Student: The target is bacterial inorganic triphosphatase.

Target sequence: MTEIERKFLVATFPDGELHAVPLRQGYLTTPTDSIELRLRQQGTEYFMTLKSEGGLSRQEYEIQIDVTQFEMLWPATEGRRVEKTRYSGKLPDGQLFELDVFAGHLSPLMLVEVEFLSEDAAQAFIPPPWFGEEVTEDKRYKNKALALSIP

Starting binder: GRKITTIVYATKPDEVDVDVSSEEVDDGKSVKTTVKVSRPAEVVLMVEDEDGNVIAVGVGDSEKTEDGTLTFTYDAKDAKSVTQFVVVLVLN

The two are predicted to dock like this:
């Protein structure tokens, strides 16, 4: 169960060793199209997601694709992308975090997320000094909104 | 032959003509699907079997063809029926 999280801007990049994974996500379609087709790279794995709105039921499909397929389609996502490096780490109290360092039109945005097992744990969480302003409820910092934002 | 259902989506449906045909090849073990588009487009084929498992993905660029015709061949020997999703991403 991973539904409780808090999100913050980053005041300073933290010290220490972090596990880094490149992430690229881009939309091949626009909000006015009858379907949504999205590409996603996570490290060395590549995915394509199709969401359809027609027919008797809404369908969502995610399939792994190879790098050649991804790179053929990627130019068509121009203007509708989120590019970032995701760093995974652990706070001194043992709490896991994901720090995203954005590239491209979103640079120099940095966001950190922490997941909690309960609302009580989330409420009790004390952000370390390198966390900045909390933006958990700010819809401007959701991935789709970021991908479609104008620089 | 197996039942082949084809669903076509296009980003600019009023601006493109899309023709899709399919035939079984390789003694019925494979399906050859041909997609012809009337203007420059990238075409994605995604195929699921009767259980909803995705068994094939193809990607092609009509500008790398002489006449806008893309051909996808995929193994379907273990599928009793398939649903083909053809997504046409109109360029420009």
């Amino acid at each position: 169960m991973t539904e409780i999280e808090r999100k913050f801007l980053v005041a300073t990049f933290p010290d220490g060793e972090l596990h880094a994974v490149p992430l690229r996500q881009g939309y091949l379609t626009t909000p006015t199209d009858s379907i949504e087709l999205r590409l996603r790279q996570q490290g060395t794995e590549y995915f394509m997601t199709l969401k359809s709105e027609g027919g008797l039921s809404r369908q969502e499909y995610e399939i792994q694709i190879d790098v050649t397929q991804f790179e053929m389609l990627w130019p068509a996502t121009e203007g509708r992308r989120v590019e970032k490096t995701r760093y995974s780490g652990k706070l001194p109290d043992g709490q896991l975090f994901e720090l995203d360092v954005f590239a491209g039109h979103l640079s120099p945005l940095m966001l950190v997320e922490v997941e909690f097992l309960s609302e009580d744990a989330a409420q009790a969480f004390i952000p370390p000094p390198w966390f900045g302003e909390e933006v958990t409820e700010d819809k401007r910092y959701k991935n789709k909104a970021l991908a479609l934002s104008i620089p | 032959g197996r039942k082949i259902t084809t669903i076509v989506y296009a980003t600019k449906p009023d601006e493109v003509d899309v023709d899709v045909s399919s035939e079984e090849v390789d003694d019925g073990k494979s399906v050859k699907t041909t997609v012809k588009v009337s203007r420059p487009a990238e075409v994605v084929l995604m195929v699921e079997d009767e259980d909803g498992n995705v068994i094939a993905v193809g990607v092609g660029d009509s500008e790398k063809t002489e006449d806008g015709t893309l051909t996808f061949t995929y193994d379907a020997k273990d599928a009793k029926s398939v649903t083909q999703f053809v997504v046409v991403l109109v360029l420009n």

All structures and outcomes here are computed predictions, and none comes from an experiment.

What does V44E/F85I do? Binder Val44 on strand 4 touches target Met48 and Leu73, and binder Phe85 on strand 7 touches target Tyr61.

Tutor: Predicted binding is reduced, and the binder has no reliable placement. Burying a charge or losing an aromatic ring could each be costly, but their effects can't be separated here.

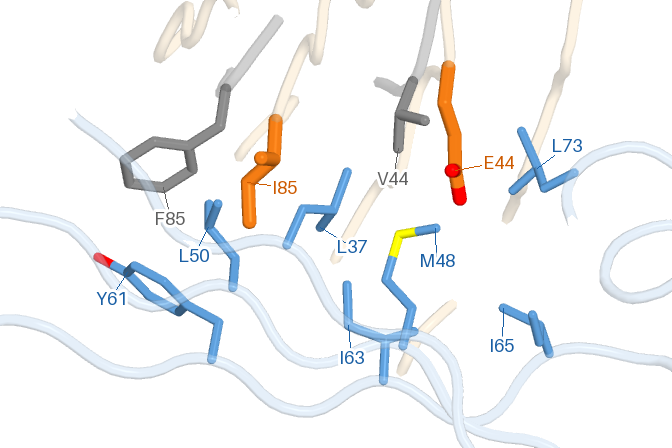
V44E/F85I near target Met48, Tyr61 and Leu73, with old side chains gray, new ones orange and target residues blue. In every panel, a dashed line is a polar contact in that particular model; the text counts only contacts that most of the models share.

Student: And V57E? Binder Val57 on strand 5 lies against target Ile63, and its backbone hydrogen-bonds to target Gln69.

Tutor: This variant ranks worse, with an uncertain pose. A carboxylate probably suits the nonpolar isoleucine poorly.

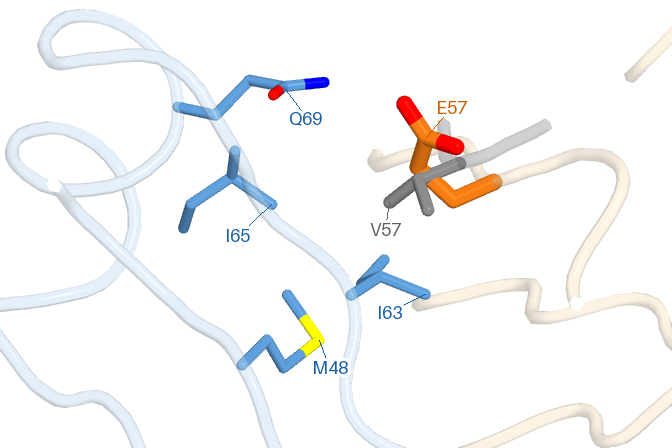
V57E beside target Ile63, Ile65 and Gln69.

Student: What about E42N, where the strand 4 glutamate meets target Leu73?

Tutor: Predicted binding is improved, so this becomes the parent for further substitutions. Asparagine keeps the contact, and a neutral side chain may be easier to accommodate beside leucine.

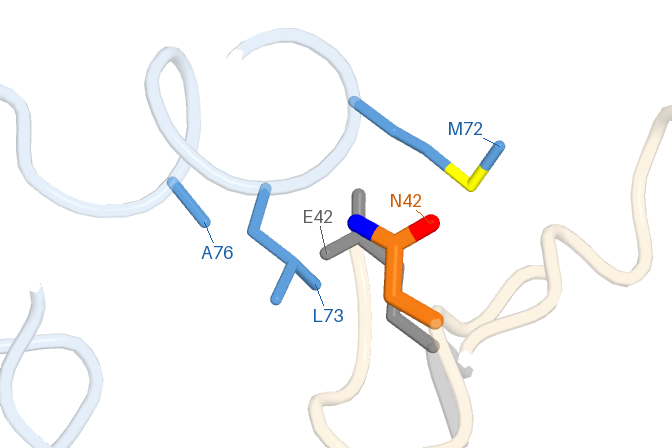
E42N beside target Met72, Leu73 and Ala76.

Student: Binder Leu89 on strand 7 rests on target Leu28 and Leu37. How does L89Y fare?

Tutor: It ranks worse than the parent and can't be placed reliably. Tyrosine may be too bulky or polar for those leucines.

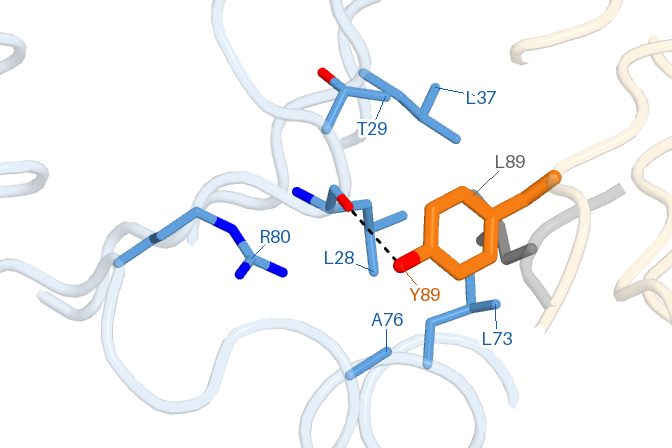
L89Y near target Leu28, Leu37 and Leu73.

Student: And T11I? That loop threonine only grazes target Leu28, Thr29 and Asp33.

Tutor: Predicted binding is essentially unchanged, so the parent stays. Isoleucine sits against target Thr29 and Asp33, but these polar partners probably offer it little.

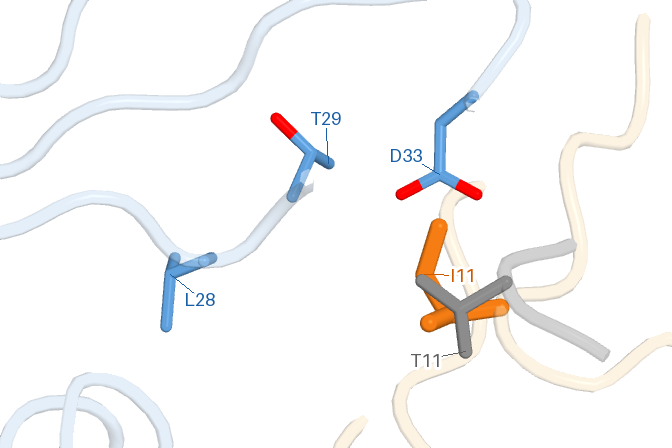
T11I beside target Leu28, Thr29 and Asp33.

Student: What if L89G removes the side chain touching target Leu28 and Leu37?

Tutor: Predicted binding is reduced, and no dependable pose emerges. Glycine presumably leaves that patch uncovered and may loosen the strand.

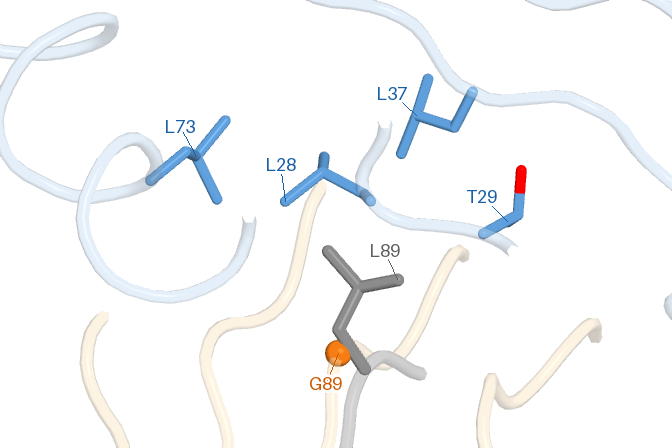
L89G near target Leu28 and Leu37.

Student: And L89P, facing the same two target leucines?

Tutor: It ranks worse. Proline makes no consistent target contact and, lacking a backbone NH, probably disturbs the strand.

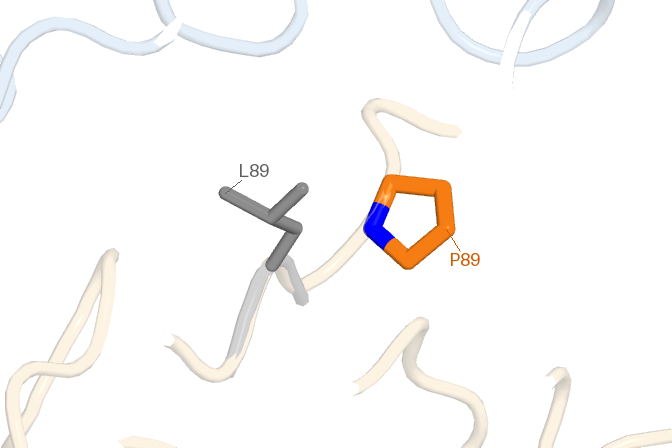
L89P, with the old binder overlaid on the new pose and no target residue near enough to draw.

Student: What about E48D/V54P? Binder Glu48 on strand 4 touches and hydrogen-bonds to target Tyr61, while binder Val54, in a loop, meets target Tyr61 and Ile63.

Tutor: The pair ranks better and becomes the parent. Aspartate touches target Tyr61 without the hydrogen bond, proline keeps only target Ile63, and binder Val57 gains target Ile65. Proline might steady the loop, but neither substitution can be credited alone.

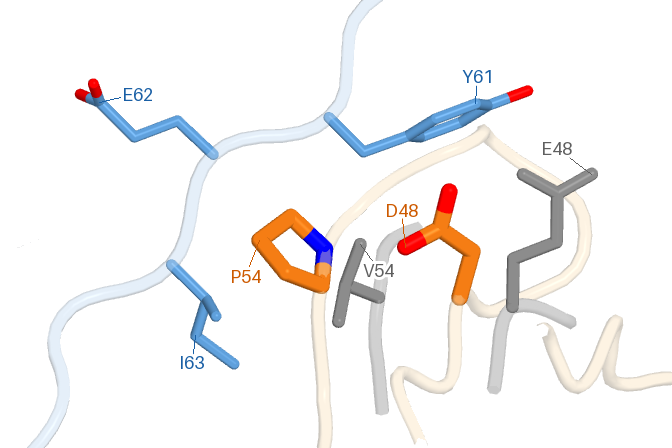
E48D/V54P beside target Tyr61, Glu62 and Ile63.

Student: And D61I/L89D? Binder Asp61 on strand 5 brushes target Met72, and binder Leu89 covers target Leu28 and Leu37.

Tutor: Predicted binding is greatly reduced. Isoleucine settles against target Met72, but the new aspartate only skims target Leu28 and Ala76. Binder Asp48 gains a hydrogen bond to target Tyr61, while binder Val44 and Val57 lose target Leu73 and Ile65, respectively. Charge at the leucine patch is a plausible cause, though it isn't isolated.

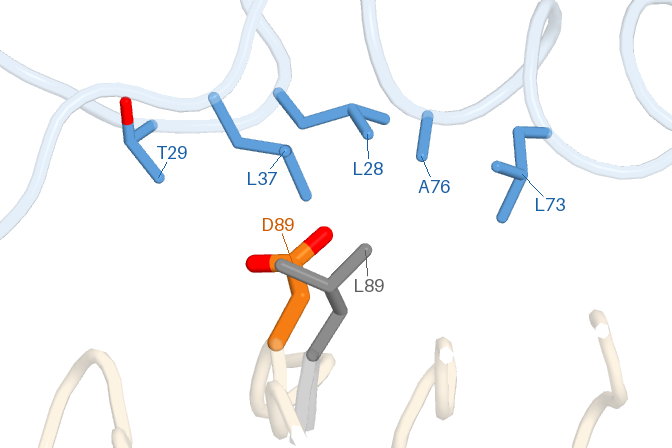
L89D near target Leu28, Leu37 and Ala76.

Student: Binder Val87 on strand 7 contacts target Ile35 and Leu37. What does V87H do?

Tutor: It ranks far worse, leaving the pose unresolved. A larger, polar ring probably fits badly against these aliphatic residues.

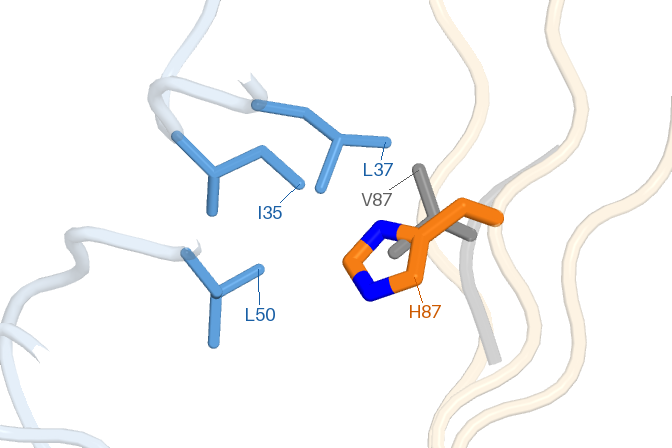
V87H near target Ile35, Leu37 and Leu50.

Student: How about T11Y, where the loop threonine lightly touches target Thr29 and Asp33?

Tutor: Predicted binding is sharply reduced, with no trustworthy placement. Since isoleucine is tolerated, the larger ring may lack room.

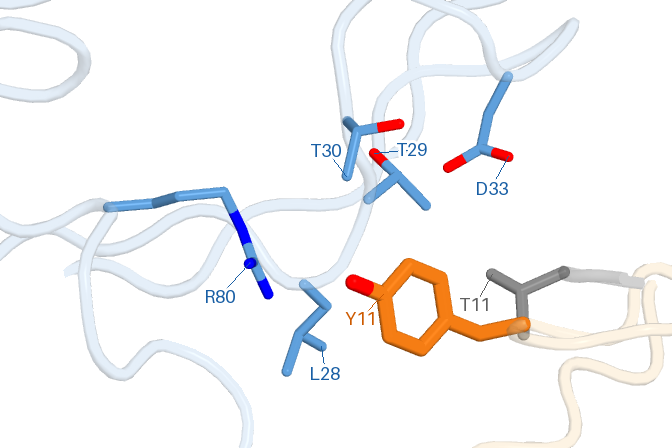
T11Y near target Thr29, Thr30 and Asp33.

Student: And G58Y? This strand 5 glycine just reaches target Gln69.

Tutor: The variant ranks far worse. Tyrosine has the same faint contact, so contacts don't explain it. The binder's own fold may favor glycine here.

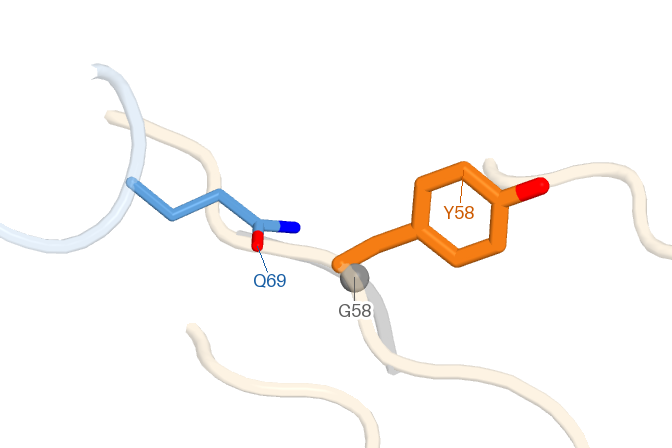
G58Y beside target Gln69.

Student: Binder Asp48 leans on target Tyr61. What happens with D48F?

Tutor: Predicted binding is improved, and the substitution is carried forward. Phenylalanine spans target Tyr61, Glu62 and Ile63, although binder Met46 loses that tyrosine. The ring likely covers this largely nonpolar stretch of strand better than a short acid does.

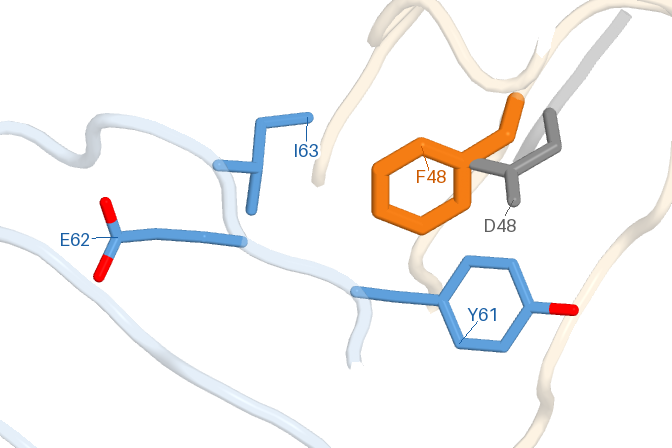
D48F beside target Tyr61, Glu62 and Ile63.

Student: What of A56L, at a strand 5 alanine that grazes target Ile63?

Tutor: It ranks about level with the parent and isn't kept. Binder Val57 regains its backbone hydrogen bond to target Gln69, but leucine still hardly reaches target Ile63, so its bulk seems to add little.

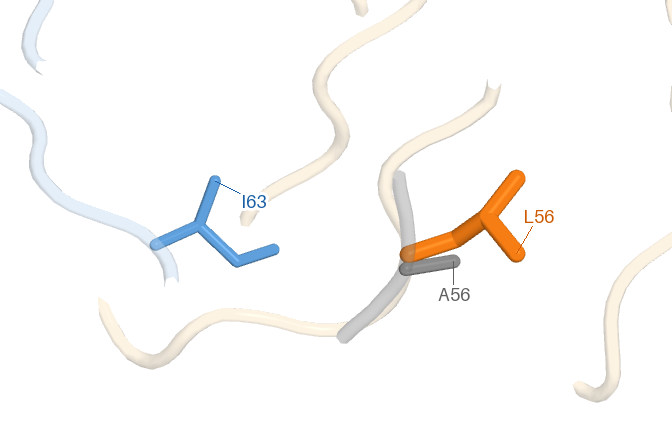
A56L beside target Ile63.

Student: And V59R? That strand 5 valine sits against Gln69, Met72 and Leu73 on a target helix.

Tutor: Predicted binding is greatly reduced. Arginine keeps target Met72 and Leu73 but loses Gln69. Its length and charge probably suit this mostly hydrophobic face poorly.

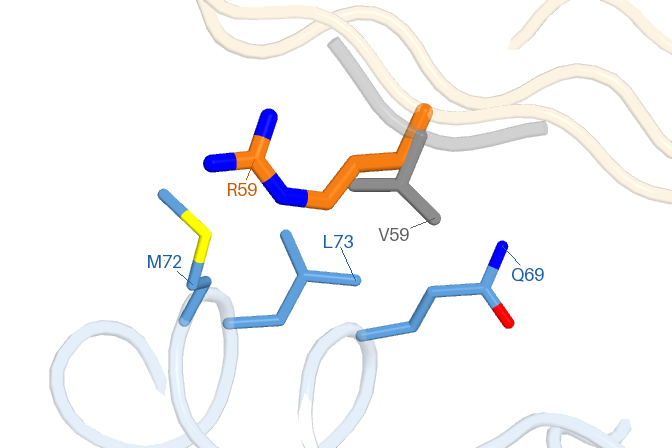
V59R beside target Gln69, Met72 and Leu73.

Student: Binder Tyr9 on strand 1 touches target Ile35. How does Y9M do?

Tutor: Predicted binding is about unchanged, so tyrosine stays. Methionine reaches target Ile35 and Leu50, while binder Phe48 loses target Ile63. The gain and loss may cancel.

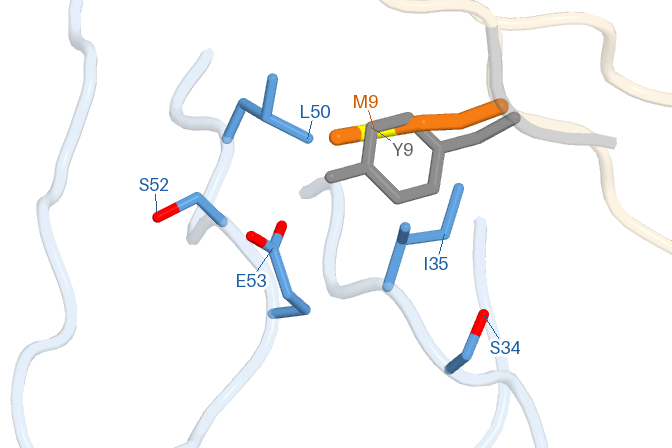
Y9M near target Ile35 and Leu50.

Student: What about M46K/F48V on strand 4? Binder Met46 contacts target Met48, Leu50 and Ile63, and binder Phe48 covers target Tyr61, Glu62 and Ile63.

Tutor: The pair ranks far worse. Lysine touches target Tyr61 and Ile63, and valine holds no lasting contact. Either the charge amid nonpolar residues or the missing ring could be responsible, or both.

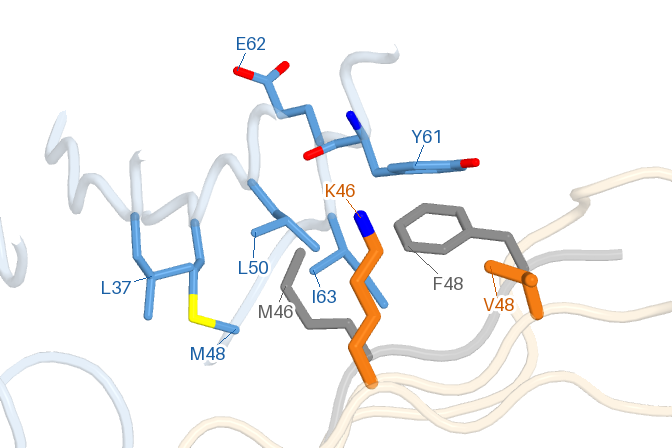
M46K/F48V near target Met48, Leu50, Tyr61 and Ile63.

Student: And A56S, at the alanine skimming target Ile63?

Tutor: Predicted binding is effectively unchanged, and the parent stays. Serine's contact is just as slight, which suggests this side chain matters little to the interface.

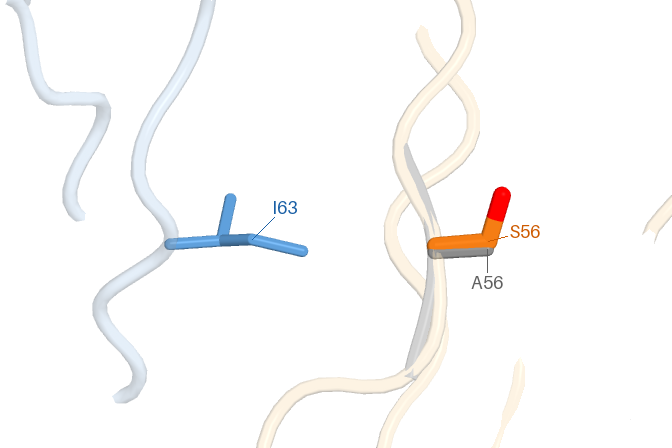
A56S beside target Ile63.

Student: Which variant ranks best overall?

Tutor: The one carrying E42N/E48F/V54P relative to the start. It ranks far better than the starting binder, and its interface is predicted with confidence.

Its sequence: GRKITTIVYATKPDEVDVDVSSEEVDDGKSVKTTVKVSRPANVVLMVFDEDGNPIAVGVGDSEKTEDGTLTFTYDAKDAKSVTQFVVVLVLN

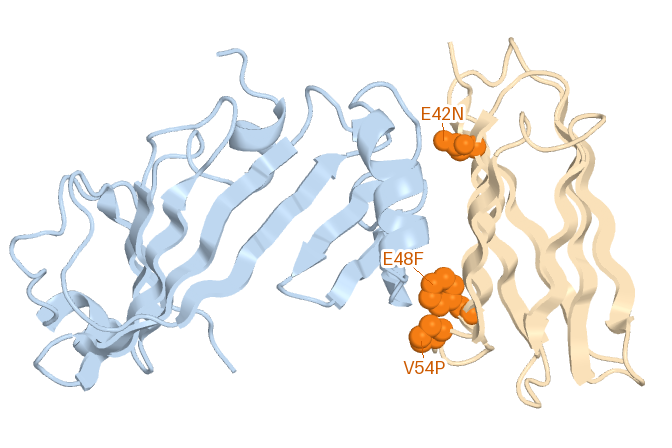
The whole final complex, with the target pale blue, the binder pale orange and the E42N/E48F/V54P side chains as orange spheres.

Student: So what does this target want from a binder?

Tutor: The predictions favor a mostly hydrophobic face built from strands 4, 5 and 7. Binder Val44, Met46 and Val57 cover target Met48, Leu50, Ile63 and Ile65, while the binder's compact Val59 meets the target helix. Binder Val87 and Leu89 supply aliphatic side chains for target Leu28, Ile35 and Leu37, and every variant replacing that binder leucine ranks worse.

Around target Tyr61, the favored design has two aromatic rings, binder Phe48 and Phe85, though only the first is tested alone. Neutral asparagine is preferred to glutamate at binder position 42. Binder Pro54 fits beside target Ile63, with its own contribution unknown. There is some freedom at binder positions 9 and 56, and position 11 accepts isoleucine.

The predictions argue against charged or polar side chains in the hydrophobic face, glycine or proline at binder position 89, and tyrosine at binder positions 11, 58 and 89. They also suggest that a residue with little target contact isn't necessarily free to change.